Substitutions in a nanobody against bolA-like protein 3

The target was bolA-like protein 3 from Eremoneura: MSRLFSFLKNSKKFLVVPRLFAQTNGSEVSESNLVSILKNKFPKANVVEVEDISGGCGAMFKIFVETSEFEGNTVIKQHKMITEALKDQIKDMHGLTIQTSIPKVK

The starting nanobody, numbered sequentially along its chain, was: QVQLQESGGGLEQAGDSLRLSCAASGLTSSTYRMGWFRQAPGKEREFVAYINGKTGNTYYTNSVKGRFTISRDNAKNTVYLQMNSLKPEDTAVYYCARISRGVLIKPAEDYDYWGQGTQVTVSS

The predicted pose of the binder on its target:
């Protein structure tokens, strides 16, 4: 867990770019695409932020969602709500880190 | 080395408007994710606004929503904070800052480069 931060960042991710990055599957897994999907799933969200941590290759992402729609759910369930919304996009990913937050009221 | 320089601060009356600028130099590919923070006397720096210049996403702290607008001129590598309907509680030193890595946009410790700040003072 603590090593995920440097996991693929320090790898020679461009040394061999086989079918993993040659996937033009049209899923358009990008920061903008993921933000759009998550904003549709969580229309009350205060924050939806996505970072491609694979140098723009669309293989590794960090996601942060802050929304009141997470209230009453465990962190595991909050993460499942995100992965279910992205189920088709996750197929093209090699890594995904999720952080969630519930807005502080008033 | 990335350097951030704020400008545009000053003394304003309540209800007035002011636009701050943050020019970035020494760029890296990740300078598109920028935020504004402010620090009032005796208080910690607090998040004000954020922009992702690549996706167009913007977020604001609740006390400035509807009054402040963050924007970016990618060609000039400059981020702006338009502050309308100023209130005395907006009085602070305003800092621009950059995230090179990470998606948590509100904690100040996640920002790796900071400007020197510009004073905004709003009198009643």
């Amino acid at each position: 867990m603590s090593r995920l931060f440097s996991f693929l960042k320090n790898s020679k991710k461009f040394l061999v770019v086989p079918r993993l990055f040659a996937q033009t599957n049209g899923s358009e897994v990008s920061e903008s695409n993921l933000v759009s999907i998550l904003k549709n799933k969580f229309p009350k969200a205060n924050v939806v932020e996505v970072e491609d941590i694979s140098g723009g290759c669309g293989a590794m992402f960090k996601i942060f969602v802050e929304t009141s729609e997470f209230e009453g759910n465990t962190v595991i369930k909050q993460h499942k709500m995100i992965t279910e919304a992205l189920k088709d996009q996750i197929k093209d990913m090699h890594g995904l880190t999720i952080q969630t937050s519930i807005p502080k009221v008033k | 080395q990335v350097q951030l320089q704020e400008s545009g601060g000053g003394l304003e009356q309540a209800g007035d408007s002011l636009r701050l600028s943050c020019a970035a130099s020494g760029l890296t590919s990740s300078t598109y994710r920028m935020g504004w923070f402010r620090q009032a006397p005796g208080k910690e720096r607090e998040f004000v606004a954020y922009i992702n210049g690549k996706t167009g996403n913007t977020y604001y702290t609740n006390s400035v929503k509807g009054r402040f607008t963050i924007s970016r001129d990618n060609a000039k590598n400059t981020v702006y904070l338009q502050m309308n309907s100023l209130k005395p509680e907006d009085t602070a030193v305003y800092y621009c800052a950059r995230i090179s890595r990470g998606v948590l946009i509100k904690p100040a410790e996640d920002y790796d480069y900071w400007g020197q700040g510009t004073q905004v003072t709003v009198s009643s």

All structures and binding outcomes here are predictions, and none was tested experimentally.

The first mutant, Y32S, was more likely to bind than the starting nanobody, by the model. It replaced a large aromatic side chain in CDR1 with a small polar one. Neither residue made steady contact with the target, so the contacts did not explain the gain. This mutant became the reference, the best design so far and the parent of the next mutant.

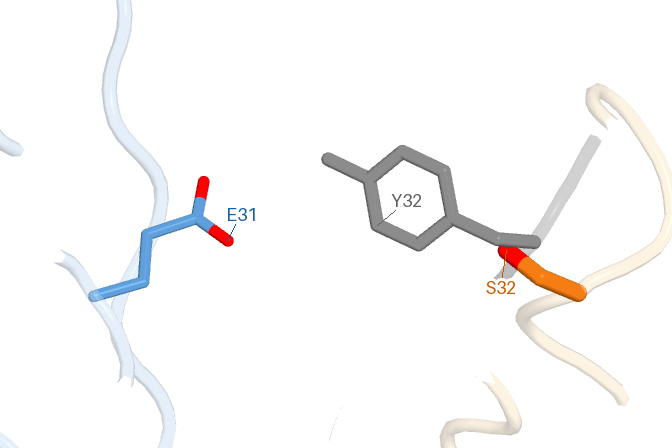
Y32S near target E31, with the old side chain in gray, the new one in orange and target residues in blue. Throughout, dashed lines are the polar contacts of just the one model drawn; the text follows the consensus of the predictions, so the two can differ.

Y59L, in CDR2, made predicted binding far less likely. The tyrosine had lain against N46, V47 and V48 on a target strand and hydrogen-bonded to the V48 backbone. With leucine, the model could not place the nanobody reliably. Leucine is hydrophobic but has neither a flat ring nor a hydroxyl, which suggests that nonpolar bulk was not enough here.

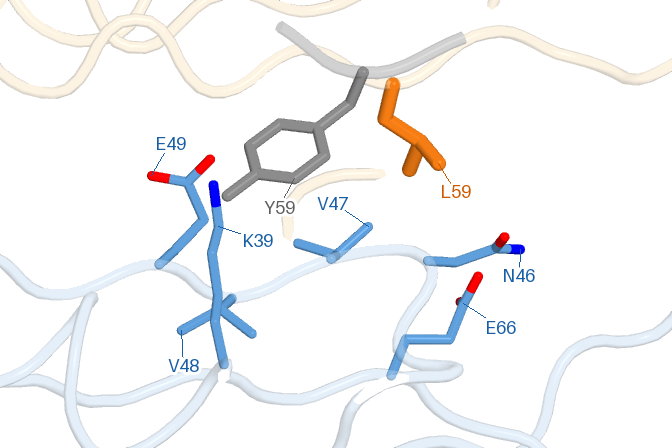
Y59L with target K39, N46, V47, V48, E49 and E66.

With I105F, in CDR3, the model judged binding less likely. Isoleucine had rested against target V47 and E49, whereas phenylalanine touched only V47. Binder N57 gained a hydrogen bond to E49, but binder Y59 lost its packing against V48. The rigid ring probably fitted less well and disturbed its neighbors, and the reference kept isoleucine.

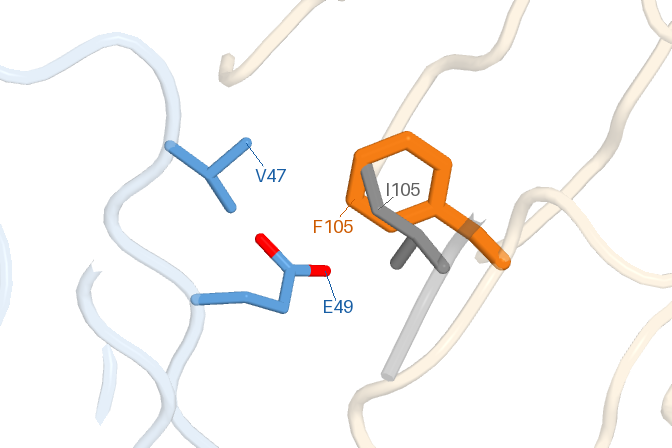
I105F with target V47 and E49.

T55V, in CDR2, raised the predicted likelihood of binding. Threonine had only grazed target S32, while valine made light contact with E31, S32 and V35 on that helix. Exchanging a hydroxyl for a methyl keeps the branched shape and may have suited the nonpolar V35. Nearby, binder N57 traded a hydrogen bond to target K39 for one to E49, and binder Y59 settled against K39. T55V was carried forward.

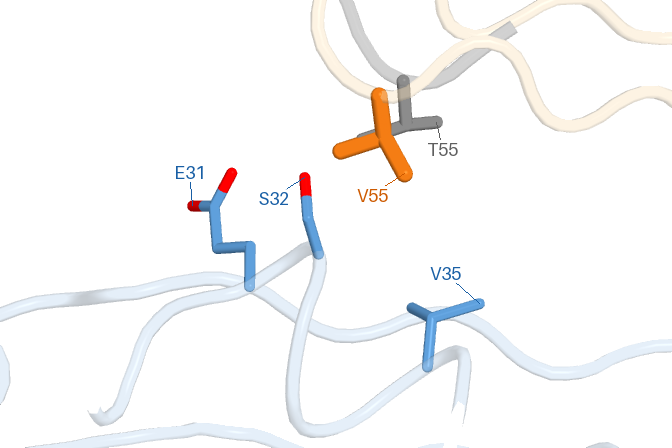
T55V with target E31, S32 and V35.

The Y59I mutant was far less likely to bind, according to the model, which found no dependable arrangement for the complex. Tyrosine in the reference spanned target K39 and N46 through V48. The shorter, branched isoleucine presumably could not cover that surface, and its side chain could not hydrogen-bond to the V48 backbone.

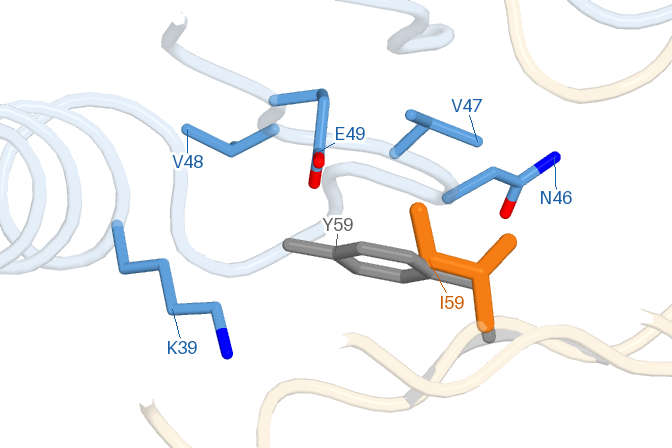
Y59I laid onto the reference pose, with target K39, N46, V47, V48 and E49.

Y50T/Y59R/G102V sharply lowered the modelled chance of binding, and the nanobody's position became uncertain. In the reference, Y50 in CDR2 leaned on target E49 and hydrogen-bonded to it, Y59 covered the strand beside it, and the backbone of G102 in CDR3 hydrogen-bonded to target E51. The mutant shortened the first, put a positive charge at the second and added bulk at the third. Any of these could have done harm, and their effects could not be separated.

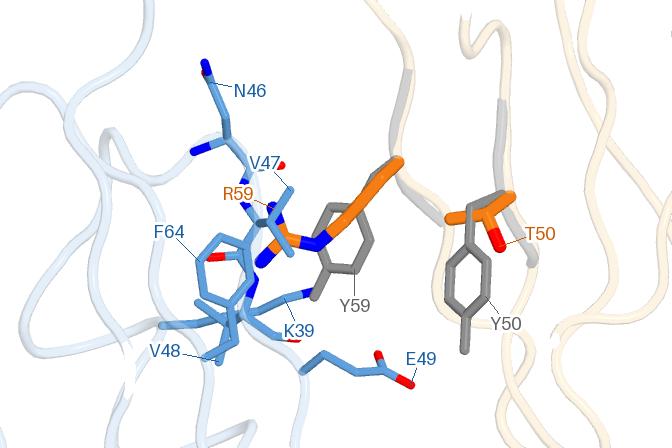
Y59R and Y50T laid onto the reference pose, with target K39, N46, V47, V48, E49 and F64.

For N57K/Y59L/L104I, binding was also predicted to be far less likely, with no trustworthy pose. N57 had hydrogen-bonded to target E49 and the V48 backbone, and L104 in CDR3 had nestled against target F64 and Q99. Since Y59L had already caused a similar drop alone, this mutant said little about lysine at 57 or isoleucine at 104.

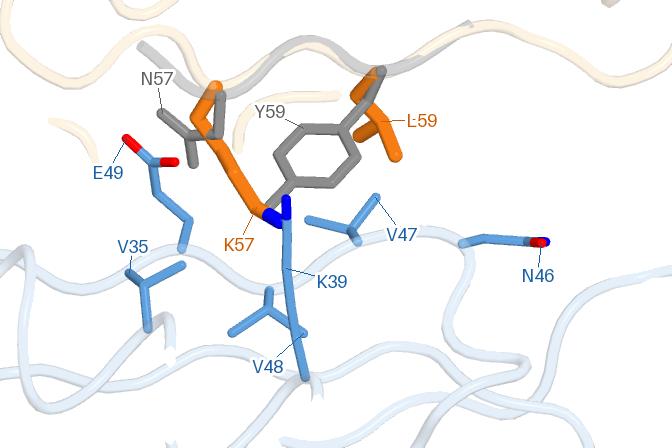
Y59L and N57K laid onto the reference pose, with target V35, K39, N46, V47, V48 and E49.

V103A, in CDR3, left the nanobody much less likely to bind in the model. Valine had sat among target E49, V50, E51, K62 and F64, bridging strands. With alanine the pose shifted, and the residue merely brushed K39 and V48. Binder N57 lost its hydrogen bond to the V48 backbone, G102 lost its bond to E51, and Y59 came away from K39. The valine's methyl groups thus seemed to hold the wider interface in register.

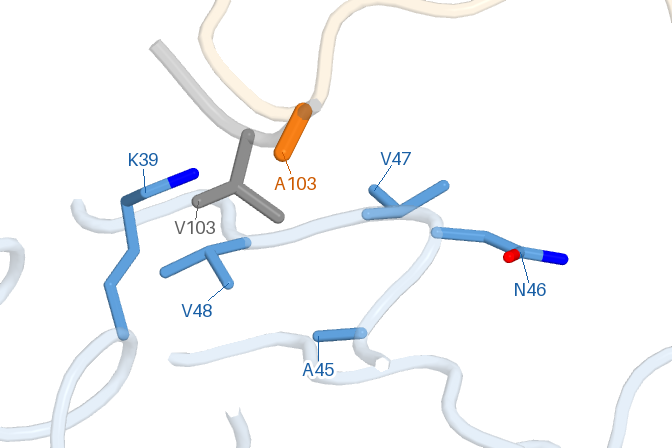
V103A, with the old binder laid onto the new pose and target K39, A45, N46, V47 and V48 drawn.

The model rated N57S, in CDR2, more likely to bind. Asparagine's hydrogen bonds to target E49 and the V48 backbone disappeared, and serine only lightly touched V35 and K39. The contacts alone did not account for the gain. A smaller side chain may have fitted more easily by the helix, and a hydrogen bond can be worth little when its partners must give up water to form it. N57S joined Y32S and T55V in the reference.

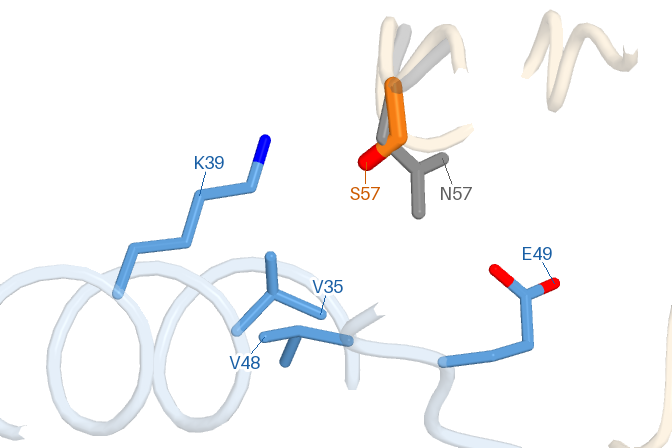
N57S with target V35, K39, V48 and E49.

G102L made binding far less likely, by the model, and no convincing complex emerged. Glycine had hydrogen-bonded through its backbone to target E51. Having no side chain, it can approach closely and adopt backbone angles that are difficult for other residues. Leucine probably crowded the target or reshaped the loop, a reading also consistent with the earlier mutant that contained G102V.

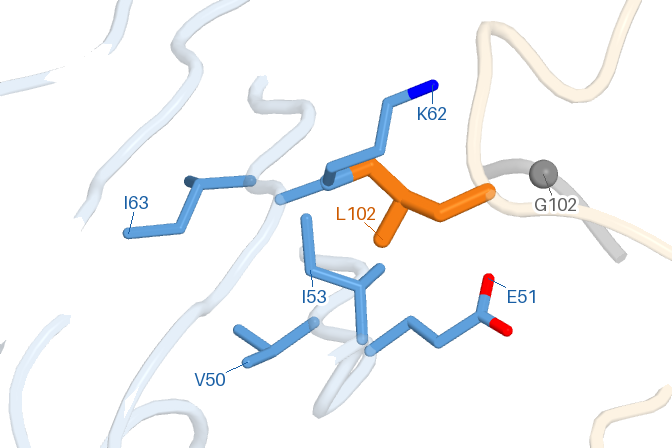
G102L with target V50, E51, I53, K62 and I63.

After S57G, the predicted likelihood of binding fell steeply. Serine's light contact with target V35 and K39 vanished, and the pose moved. Binder V103 gained contact with target I63, but binder V55 lost V35. Shrinking this position therefore had a limit: glycine may have loosened a stretch of CDR2 that both asparagine and serine supported. Serine stayed in the reference.

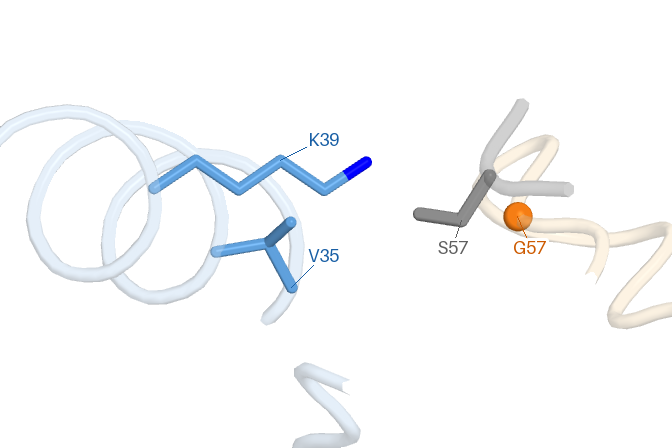
S57G with target V35 and K39.

T31D, in CDR1, left the mutant about as likely to bind as the reference, by the model. Neither threonine nor aspartate contacted the target steadily, so the added negative charge had no evident partner to attract or repel. The substitution was not kept.

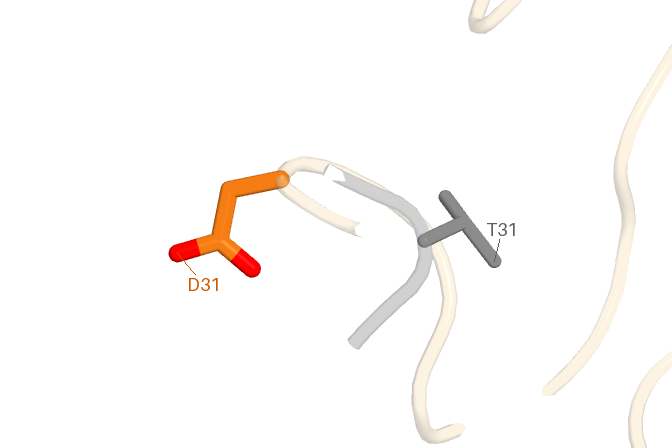
T31D, with the old binder laid onto the new pose and no target residue close enough to draw.

I99L/P107V/D110N, all in CDR3, came out more likely to bind in the model. None of these positions had steady contact with the target before or after, leaving the gain unexplained by contacts. Moving a side-chain branch, freeing the backbone from proline's ring and removing a negative charge might each have altered how the loop presented residues 102 to 106. No single substitution could be credited, and all three entered the reference.

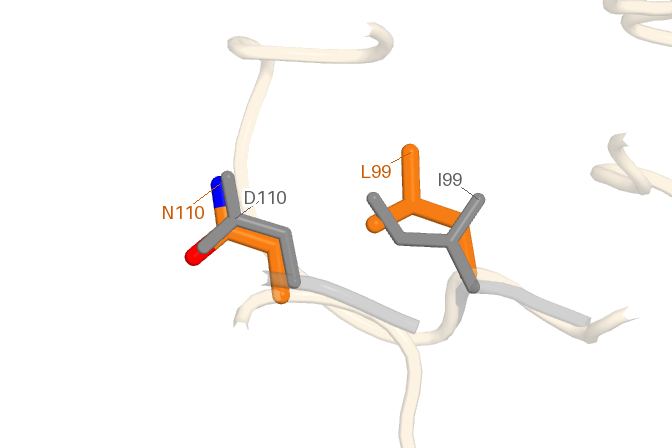
I99L and D110N, with no target residue close enough to draw.

Y59M greatly reduced the computed likelihood of binding, and the model did not settle on a pose. Methionine is longer and more flexible than leucine or isoleucine, yet it too failed to replace tyrosine against target K39 and N46 through V48. Reach and hydrophobicity were apparently no substitute for the ring and its hydroxyl.

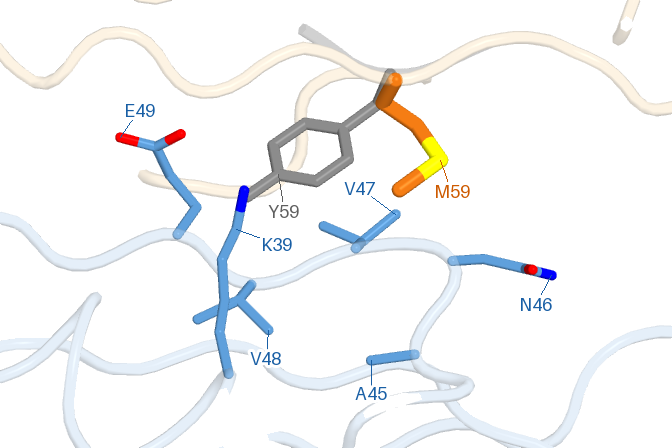
Y59M with target K39, A45, N46, V47, V48 and E49.

The R33K mutant, altered in CDR1, was predicted to be less likely to bind. Arginine had formed salt bridges with target E49 and E51, while lysine kept only the one to E51. The charge was unchanged, so geometry was the probable cause: arginine's broad guanidinium group can engage neighboring carboxylates together more easily than lysine's compact amino group. Arginine was retained.

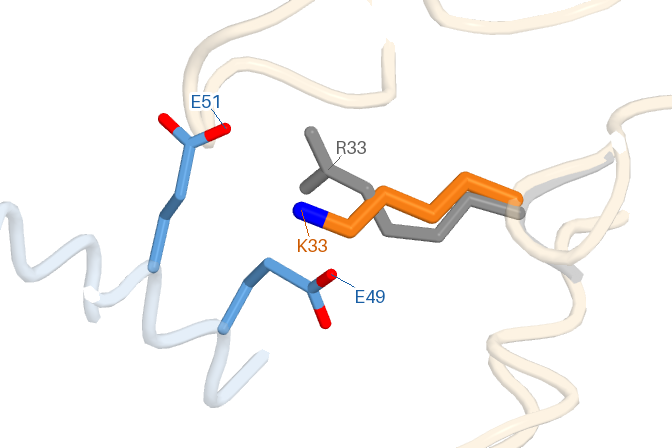
R33K with target E49 and E51.

By the model, Y59K was far less likely to bind, and its placement on the target was unreliable. Tyrosine's contacts with the strand could no longer be confirmed, and lysine would have brought a positive charge close to target K39. Because uncharged replacements had fared badly too, the simpler inference was that losing the tyrosine mattered most.

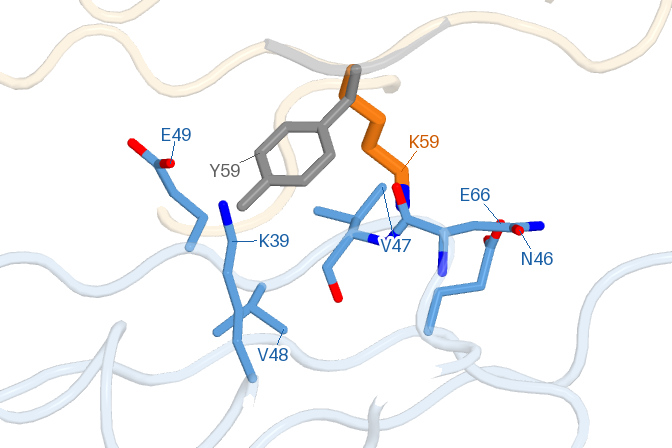
Y59K laid onto the reference pose, with target K39, N46, V47, V48, E49 and E66.

The best design overall carried Y32S/T55V/N57S/I99L/P107V/D110N. By the model, it was far more likely to bind than the starting nanobody, and its interface was predicted with confidence. Its sequence was: QVQLQESGGGLEQAGDSLRLSCAASGLTSSTSRMGWFRQAPGKEREFVAYINGKVGSTYYTNSVKGRFTISRDNAKNTVYLQMNSLKPEDTAVYYCARLSRGVLIKVAENYDYWGQGTQVTVSS

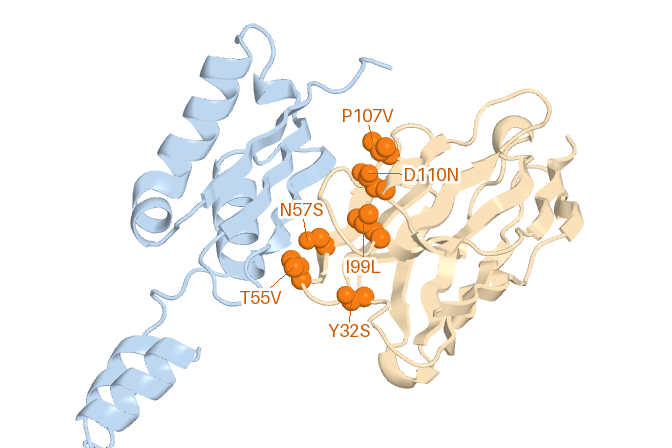
The final complex, with the target in pale blue, the binder in pale orange and side chains that differ from the start as orange spheres.

The predictions favored a binder that covered the target strand from N46 to E51, along with the nearby strands and helix. Binder position 59 needed tyrosine to lie along K39 and N46 through V48 and bond to the V48 backbone, though no other aromatic residue was tried. Target E49 and E51 were best met by arginine at 33, with binder Y50 and N52 hydrogen-bonding to E49 and the backbone of G102 to E51. In CDR3, the model preferred valine at 103 between the strands and isoleucine at 105 against target V47 and E49. Binder L104 against F64 and Q99, the K106 salt bridge to E66 and a hydrogen bond from framework K65 to N46 completed this surface, but none was tested alone.

Beside the target helix, the predictions favored a small hydrophobic valine at 55 and a small polar serine at 57. They argued against replacing Y59 with an aliphatic or basic residue, adding bulk at 102 or 105, trimming 103, swapping R33 for lysine, or putting glycine at 57. The predicted gains came from leaving the central contacts intact while adjusting the rim of the interface and loop positions that made no steady contact with the target.